Mutating a nanobody against a Porphyromonas nitroreductase domain-containing protein

The starting design is a 115-residue nanobody modelled against a nitroreductase domain-containing protein from Porphyromonas. All structures and binding effects here come from computation, not measurement.

Target: MDFRDLVMERYSVRQCDTTREIPEEDMQLILDAAVQAPTACNNQPFRIYRIRSREMRERAEQWYNRAHFRTAREVLLIVGEDAAAYVYPDKENNSLYTDTAIAIAYMQLQAEDLGIGSVWINAFDRPLCARDMGLEMGRETPVALLALGYPLPDATRPTRKRKSMGDLVKTI

Starting nanobody: QLQLVESGGGLVQAGGSMRLSCAASRNIVDMILGWHRQAPGKQRELVAKIGAQWTEYADSVKGRFTISRDNTKNTVYLQMNSLKVEDTAVYYCAAKDRRSKADYWGQGTQVTVSS

The two are predicted to dock like this:
């Protein structure tokens, strides 16, 4: 697919077709896209948990209790490794959220190229997730959930709205 | 397998208007569709492209041509206004199925713009 087409077509797919599974080879391409994403100093300060067991899917649904999330065919938890992130010269900020955001964006575009829908979820119960996953707070940060699945055959896209390029881009 | 069938071509005077239609043999919701043209002795070129909620046009046709789609009829259209002699070409409907990554082409329809 033309890269421009990917940028123009990708949208947040929440409701998924529960009759279609994502092929393993396609999941490997999506996960490899995160591995290939650029990171500060090439530190790659994250781990990706692919949530496959019924028990863990039920726990993830408690972290983010939305009906559409239960239709996802694959759920990824992106965990930041705080000590591995590049600390900026100001000593107060680091690259953890930037590096993980790039990796997730790469995964979403790779999924779109394969015809697989995705939605990036920020509004989930991170303390509960950390307890359920055995994550050490201060060292391991639940950054995001990424839900993947095929759109329904008759899905209606939400209306796409974007600010203009002139609103977002200034030449100086 | 997808079949694309163009219609609406023919002879038109310069400054006139014409509408091309392309009927698809199945659901086009997940497809990116487009119109291409090939003038005699020239390479095939993109004229217009349409995704789910976006369009793109060649510079030579901006403001004169409008691509649209009707997913309930599995049809894509090209409205051509202010036609010029240089718009004379065979016009091809094209579709890219995002799920299979397959490209499909119609047989083409002749558009001739006379002075």
């Amino acid at each position: 697919m033309d890269f421009r087409d990917l940028v123009m077509e990708r949208y947040s797919v929440r409701q998924c077709d529960t009759t279609r599974e994502i092929p393993e080879e396609d999941m490997q391409l999506i996960l490899d896209a995160a591995v290939q994403a650029p990171t500060a100093c090439n530190n790659q300060p994250f781990r990706i948990y692919r949530i496959r067991s019924r028990e863990m899917r039920e726990r993830a649904e408690q972290w983010y209790n939305r009906a559409h999330f239960r239709t996802a065919r694959e759920v990824l938890l992106i965990v930041g490794e705080d000590a591995a992130a590049y600390v900026y010269p100001d000593k107060e900020n680091n690259s953890l959220y930037t590096d993980t955001a790039i990796a997730i964006a790469y995964m979403q575009l790779q999924a779109e190229d394969l015809g697989i829908g995705s939605v990036w979820i920020n509004a989930f119960d991170r303390p509960l997730c950390a307890r359920d996953m055995g994550l050490e707070m201060g060292r391991e940060t639940p950054v995001a959930l990424l839900a993947l699945g095929y759109p329904l055959p008759d899905a209606t896209r939400p209306t796409r709205k974007r600010k203009s390029m002139g609103d977002l881009v200034k030449t100086i | 397998q997808l079949q694309l069938v163009e219609s609406g071509g023919g002879l038109v005077q310069a400054g006139g208007s014409m509408r091309l239609s392309c009927a698809a043999s199945r659901n086009i919701v997940d497809m990116i569709l487009g119109w291409h043209r090939q003038a005699p002795g020239k390479q095939r070129e993109l004229v217009a492209k349409i995704g789910a909620q976006w369009t793109e046009y060649a510079d030579s046709v901006k403001g004169r041509f409008t691509i649209s789609r009707d997913n309930t009829k599995n049809t894509v259209y090209l409205q051509m206004n202010s036609l010029k002699v240089e718009d004379t070409a065979v016009y091809y409907c094209a579709a890219k199925d995002r799920r299979s990554k397959a490209d499909y082409w119609g047989q083409g329809t002749q558009v001739t713009v006379s002075s």

Numbering runs sequentially along each chain, not by an antibody scheme. The binder's CDR1 and CDR2 loops meet the target's acidic N-terminal region: Ile32 and Trp54 rest against target Asp5 and Glu9, and Lys49 forms salt bridges with target Asp2 and Asp5. From CDR3, Arg98 pairs with target Glu9 and Glu112. Each mutant is made from, and compared with, the best design so far, called the baseline.

Problem: Binder Gln53 hydrogen-bonds to the backbone of target Pro158 and Arg160 and touches Thr159. Label the Q53N mutant as gain, loss, or neutral for predicted binding.

Solution: Loss. The mutant cannot be placed reliably, so its contacts are unknown. Asparagine, one carbon shorter, may fall short of that backbone.

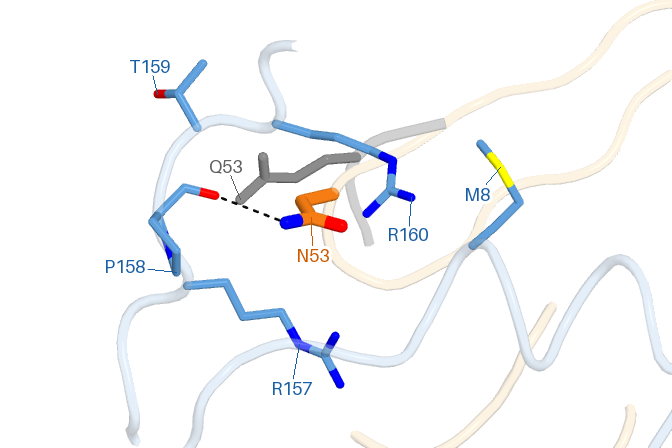
Q53N, with the old side chain gray, the new one orange, and target residues including Pro158, Thr159 and Arg160 blue. Here and below, any dashes link polar atoms that lie close in one sampled model; a bond that most other predictions lack is treated as absent in the text.

Problem: Binder Arg99 sits near the like charge of target Arg20. Does predicted binding get worse or better with R99H?

Solution: Most likely neither. Histidine lies against target Gly115 and hydrogen-bonds to its backbone, so it seems an adequate polar substitute. The baseline keeps arginine.

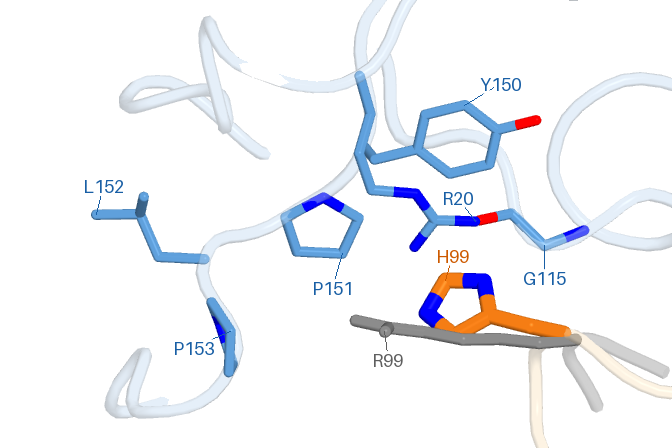
R99H beside target Arg20, Gly115 and Pro151.

Problem: Binder Lys101, in CDR3, rests against target Leu114. Briefly: K101L and predicted binding?

Solution: Improves it, and K101L joins the baseline. Leucine touches the same residue, and probably suits that nonpolar partner better than a charged side chain does. The gain comes although binder Lys49 loses its salt bridge to target Asp2.

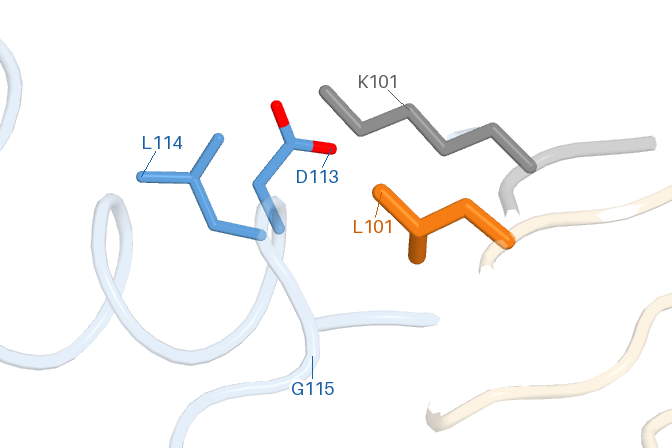
K101L beside target Asp113, Leu114 and Gly115.

Problem: Binder Ala52 touches target Arg157, and its backbone hydrogen-bonds to target Glu9. Label A52R as a predicted gain, loss, or neutral change in binding.

Solution: Loss, and a large one. No dependable binding geometry emerges. Arginine may be too bulky here, and would bring positive charge close to target Arg157.

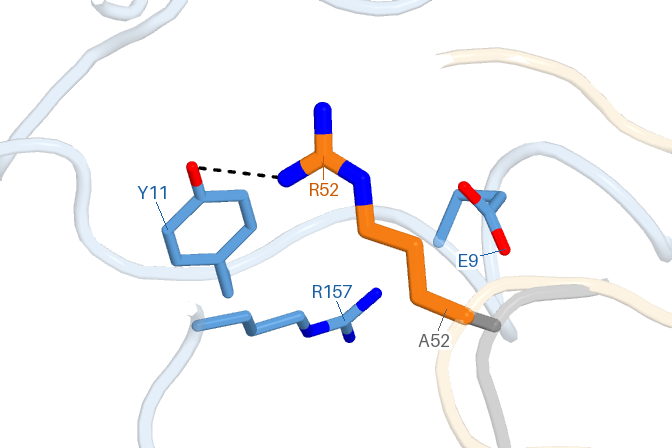
A52R with target Glu9, Tyr11 and Arg157.

Problem: Binder Glu56, in CDR2, lies near target Asp5, which is also negative. Is binding expected to get worse or better with E56Q?

Solution: Most likely neither, so Glu56 stays. Glutamine only grazes target Asp5. Removing the charge makes little difference, suggesting that any repulsion is minor.

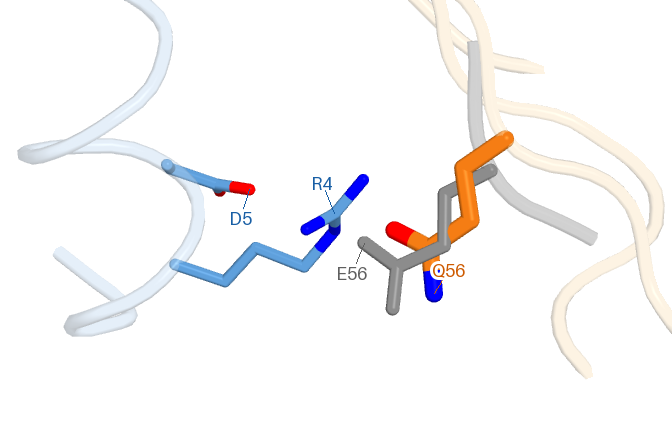
E56Q near target Arg4 and Asp5.

Problem: Binder Gly51 makes only glancing contact with target Glu9. Briefly: G51Y and modelled binding?

Solution: Impairs it severely. The complex is too uncertain to read contacts from. There may be no room for a ring, or CDR2 may need glycine's backbone flexibility.

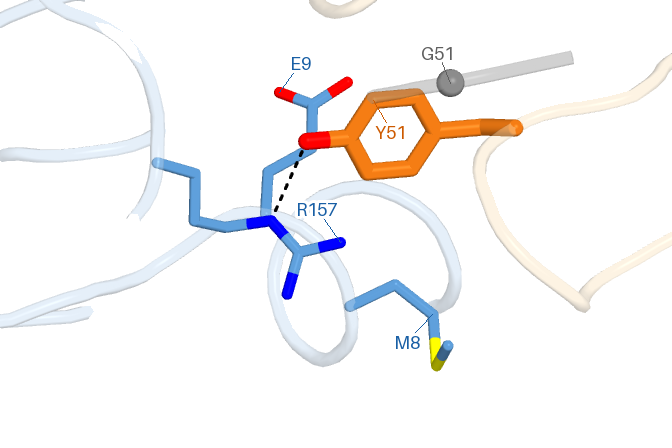
G51Y with target Met8, Glu9 and Arg157.

Problem: In the current baseline, binder Arg99 hydrogen-bonds to the backbone of target Gly115, touches Pro151 and lies near the positive Arg157. Label R99L as gain, loss, or neutral for computed binding.

Solution: Loss. Leucine keeps the contact with target Pro151, but its side chain cannot donate a hydrogen bond, which probably accounts for the decline.

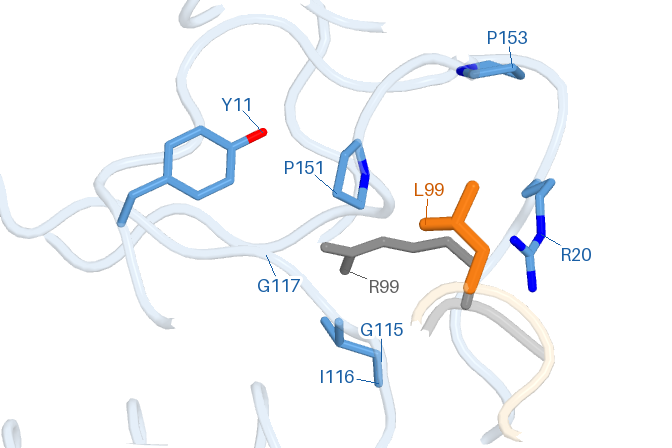
R99L among target Arg20, Gly115 and Pro151.

Problem: Binder Ile32 lies against target Asp5 and Glu9. Can you tell whether predicted binding gets worse or better with I32N?

Solution: Much worse, most likely. The mutant has no trustworthy placement. Isoleucine may cover the carbon portions of those acidic residues, or support CDR1, in a way that polar asparagine cannot.

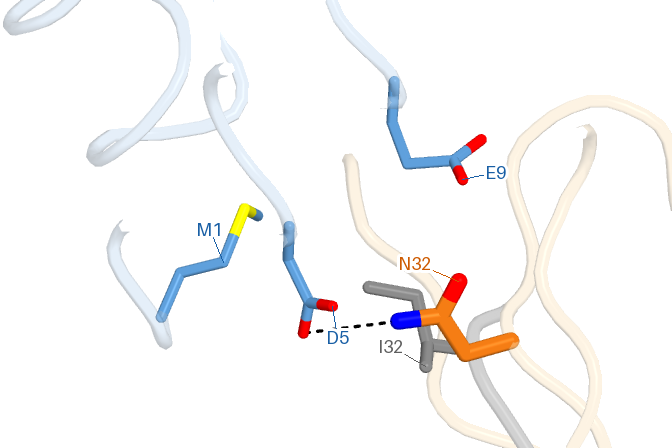
I32N beside target Met1, Asp5 and Glu9.

Problem: Binder Gln53 still touches target Thr159 and bonds to the backbone on either side of it. Briefly: Q53S and predicted binding?

Solution: Impairs it. Serine makes no lasting target contact, probably because it is too short. Elsewhere, binder Val29 meets target Arg157 and binder Arg99 pairs with target Glu112, while binder Lys96 loses a contact with target Met1.

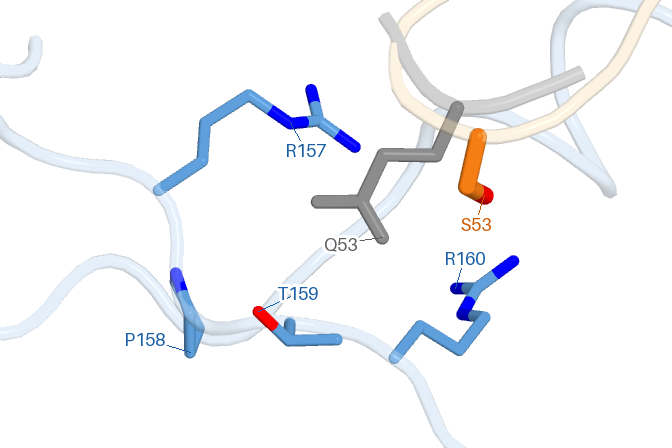
Q53S near target Pro158, Thr159 and Arg160.

Problem: Binder Asp30, in CDR1, just brushes target Pro153. Label D30E as gain, loss, or neutral with respect to predicted binding.

Solution: Gain, and D30E is carried forward. Glutamate hydrogen-bonds to target Tyr11 and nestles against Tyr11 and Pro151, presumably thanks to its extra carbon. Binder Arg99 also gains a salt bridge to target Glu112, while binder Gln53 loses its bond to target Pro158.

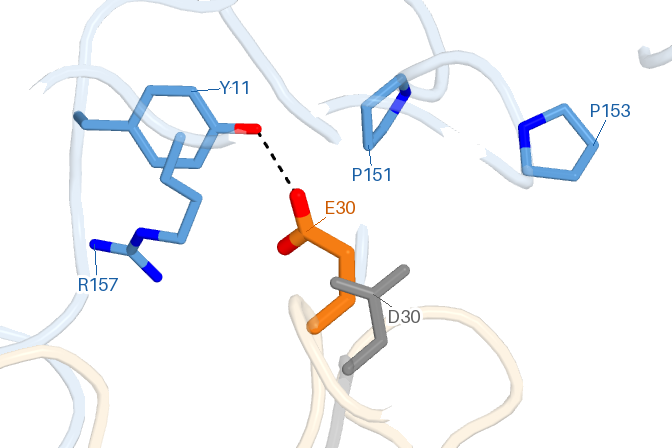
D30E with target Tyr11, Pro151 and Pro153.

Problem: Binder Ala52 retains its backbone bond to target Glu9 and its contact with Arg157. Does modelled binding get worse or better with A52K?

Solution: Far worse, most likely. No reliable contacts can be assigned. Lysine, like arginine, is long and positive, so crowding, repulsion or both could be responsible.

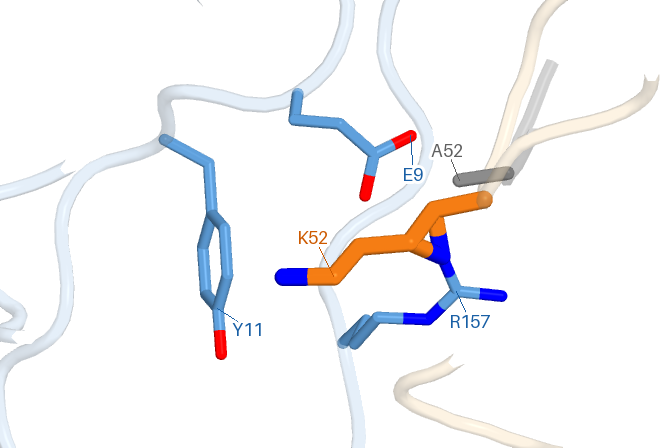
A52K beside target Glu9, Tyr11 and Arg157.

Problem: Binder Trp54 covers target Asp5, Met8 and Glu9 and hydrogen-bonds to Glu9. Briefly: W54R and computed binding?

Solution: Impairs it. Arginine forms salt bridges with target Asp2 and Asp5 and touches Met8, but also presses against the target's positive Arg4. Binder Lys49 regains target Asp2, which now lies near the like-charged binder Glu56. Binder Ile32 loses target Glu9, and binder Gln53 trades target Thr159 and Arg160 for a bond to Glu9. Repulsion and disturbed packing seem to outweigh the new salt bridges.

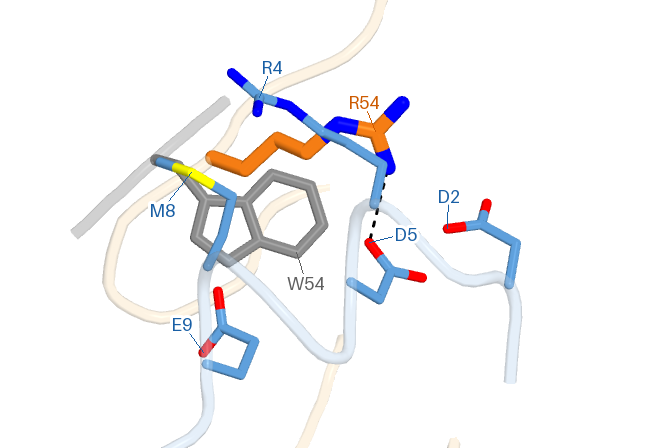
W54R among target Asp2, Arg4, Asp5 and Met8.

Problem: Binder Arg99 now pairs with target Glu112, bonds to the Gly115 backbone and touches Gly115 and Pro151. Label R99F as gain, loss, or neutral for predicted binding.

Solution: Loss, by a wide margin. Phenylalanine keeps only target Pro151. A new salt bridge between binder Glu30 and target Arg157 apparently cannot replace arginine's polar contacts.

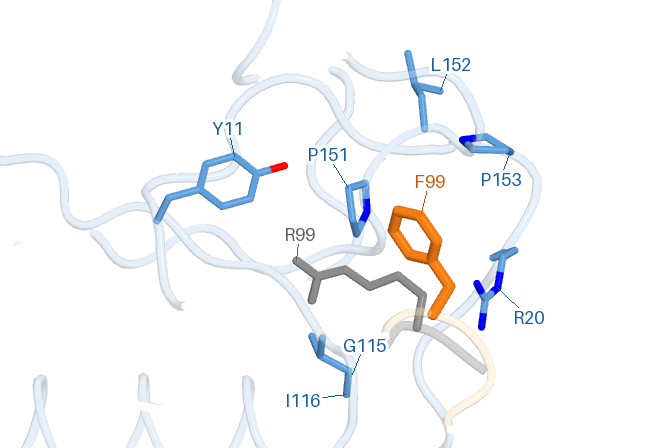
R99F near target Tyr11, Gly115 and Pro151.

Problem: Binder Trp54 still spans target Asp5, Met8 and Glu9, with a hydrogen bond to Glu9. Is binding expected to get worse or better with W54L?

Solution: Better, most likely, and W54L enters the baseline. Leucine touches the same residues and bonds to target Glu9 through its own backbone. Binder Gln53 leaves target Thr159, meets Met8 and also bonds to Glu9 through its backbone, while binder Arg98 loses its salt bridge to Glu9. The smaller nonpolar side chain may let CDR2 settle more snugly against the target helix.

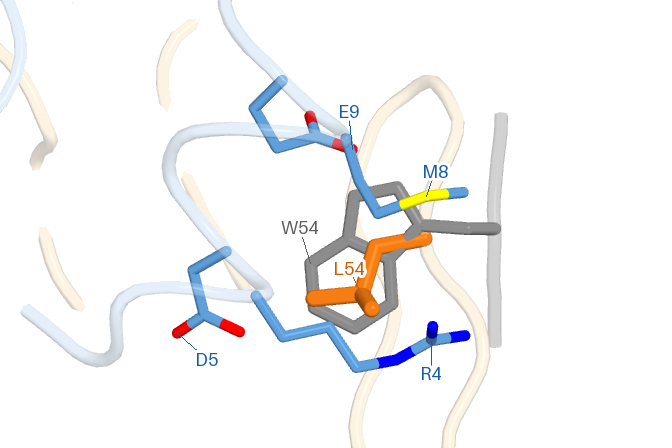
W54L beside target Asp5, Met8 and Glu9.

Problem: With Leu54 now in the binder, Ala52 still touches target Arg157 and bonds to Glu9. Briefly: A52K and predicted binding on this baseline?

Solution: Impairs it greatly, again leaving the binding geometry uncertain. The smaller neighbor does not seem to make a long, positive side chain acceptable.

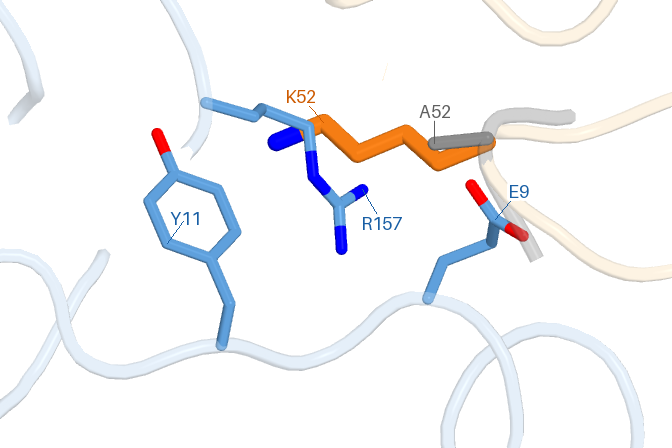
A52K laid onto the earlier design's pose, with target Glu9, Tyr11 and Arg157.

Problem: Binder Gln53 now touches target Met8 and hydrogen-bonds to Glu9 and the Arg160 backbone. Label Q53N as gain, loss, or neutral for modelled binding in this setting.

Solution: Neutral, so Gln53 stays. Asparagine keeps the backbone bond to target Glu9, bonds to the Met8 backbone and touches Met8 and Arg160, though binder Leu54 loses its packing against Glu9. This mutation is a predicted loss in the starting design; length may matter less now that the loop has other partners within reach.

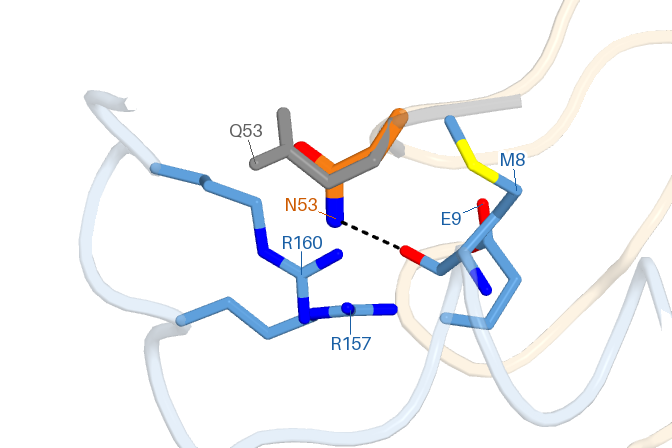
Q53N with target Met8, Glu9 and Arg160.

Problem: Binder Leu101 lies against target Leu114. Does predicted binding get worse or better with L101K?

Solution: Much worse, most likely. Lysine still touches target Leu114, so the contacts alone do not explain the drop. Together with K101L, this reversal suggests a preference for a nonpolar side chain here.

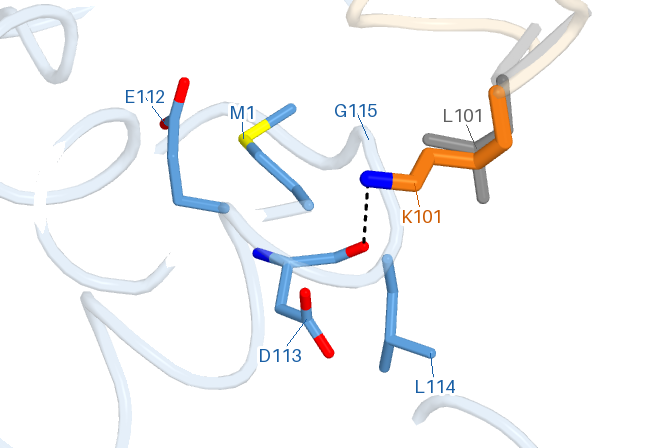
L101K near target Glu112, Asp113 and Leu114.

The best design overall is D30E/W54L/K101L. It is predicted to bind far better than the starting design, with moderate confidence in its modelled interface.

Final nanobody: QLQLVESGGGLVQAGGSMRLSCAASRNIVEMILGWHRQAPGKQRELVAKIGAQLTEYADSVKGRFTISRDNTKNTVYLQMNSLKVEDTAVYYCAAKDRRSLADYWGQGTQVTVSS

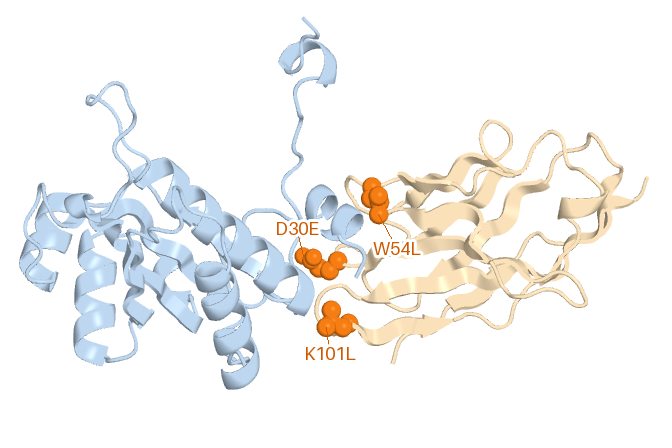
The whole final complex, with the target pale blue, the binder pale orange and the D30E/W54L/K101L side chains as orange spheres.

The predictions favor a binder that meets the target helix at Asp5, Met8 and Glu9 with nonpolar Ile32 and Leu54, while the backbone of binder residues 52 to 54 hydrogen-bonds to Glu9. Binder Lys49 and Arg98 add salt bridges, though neither is tested by mutation. Binder position 30 does better with glutamate, which reaches target Tyr11, and position 101 with leucine against target Leu114. Position 99 favors a hydrogen-bond donor for the target's Gly115 backbone, with arginine also reaching Glu112. At position 53, glutamine is the safer choice, since asparagine matches it only in the later setting.

The predictions argue against tyrosine at binder position 51, long positive side chains at 52, serine at 53, asparagine at 32 and nonpolar residues at 99. They also disfavor arginine at 54 and lysine at 101: even beside acidic target residues, a well-fitting nonpolar side chain can be expected to serve better than added positive charge.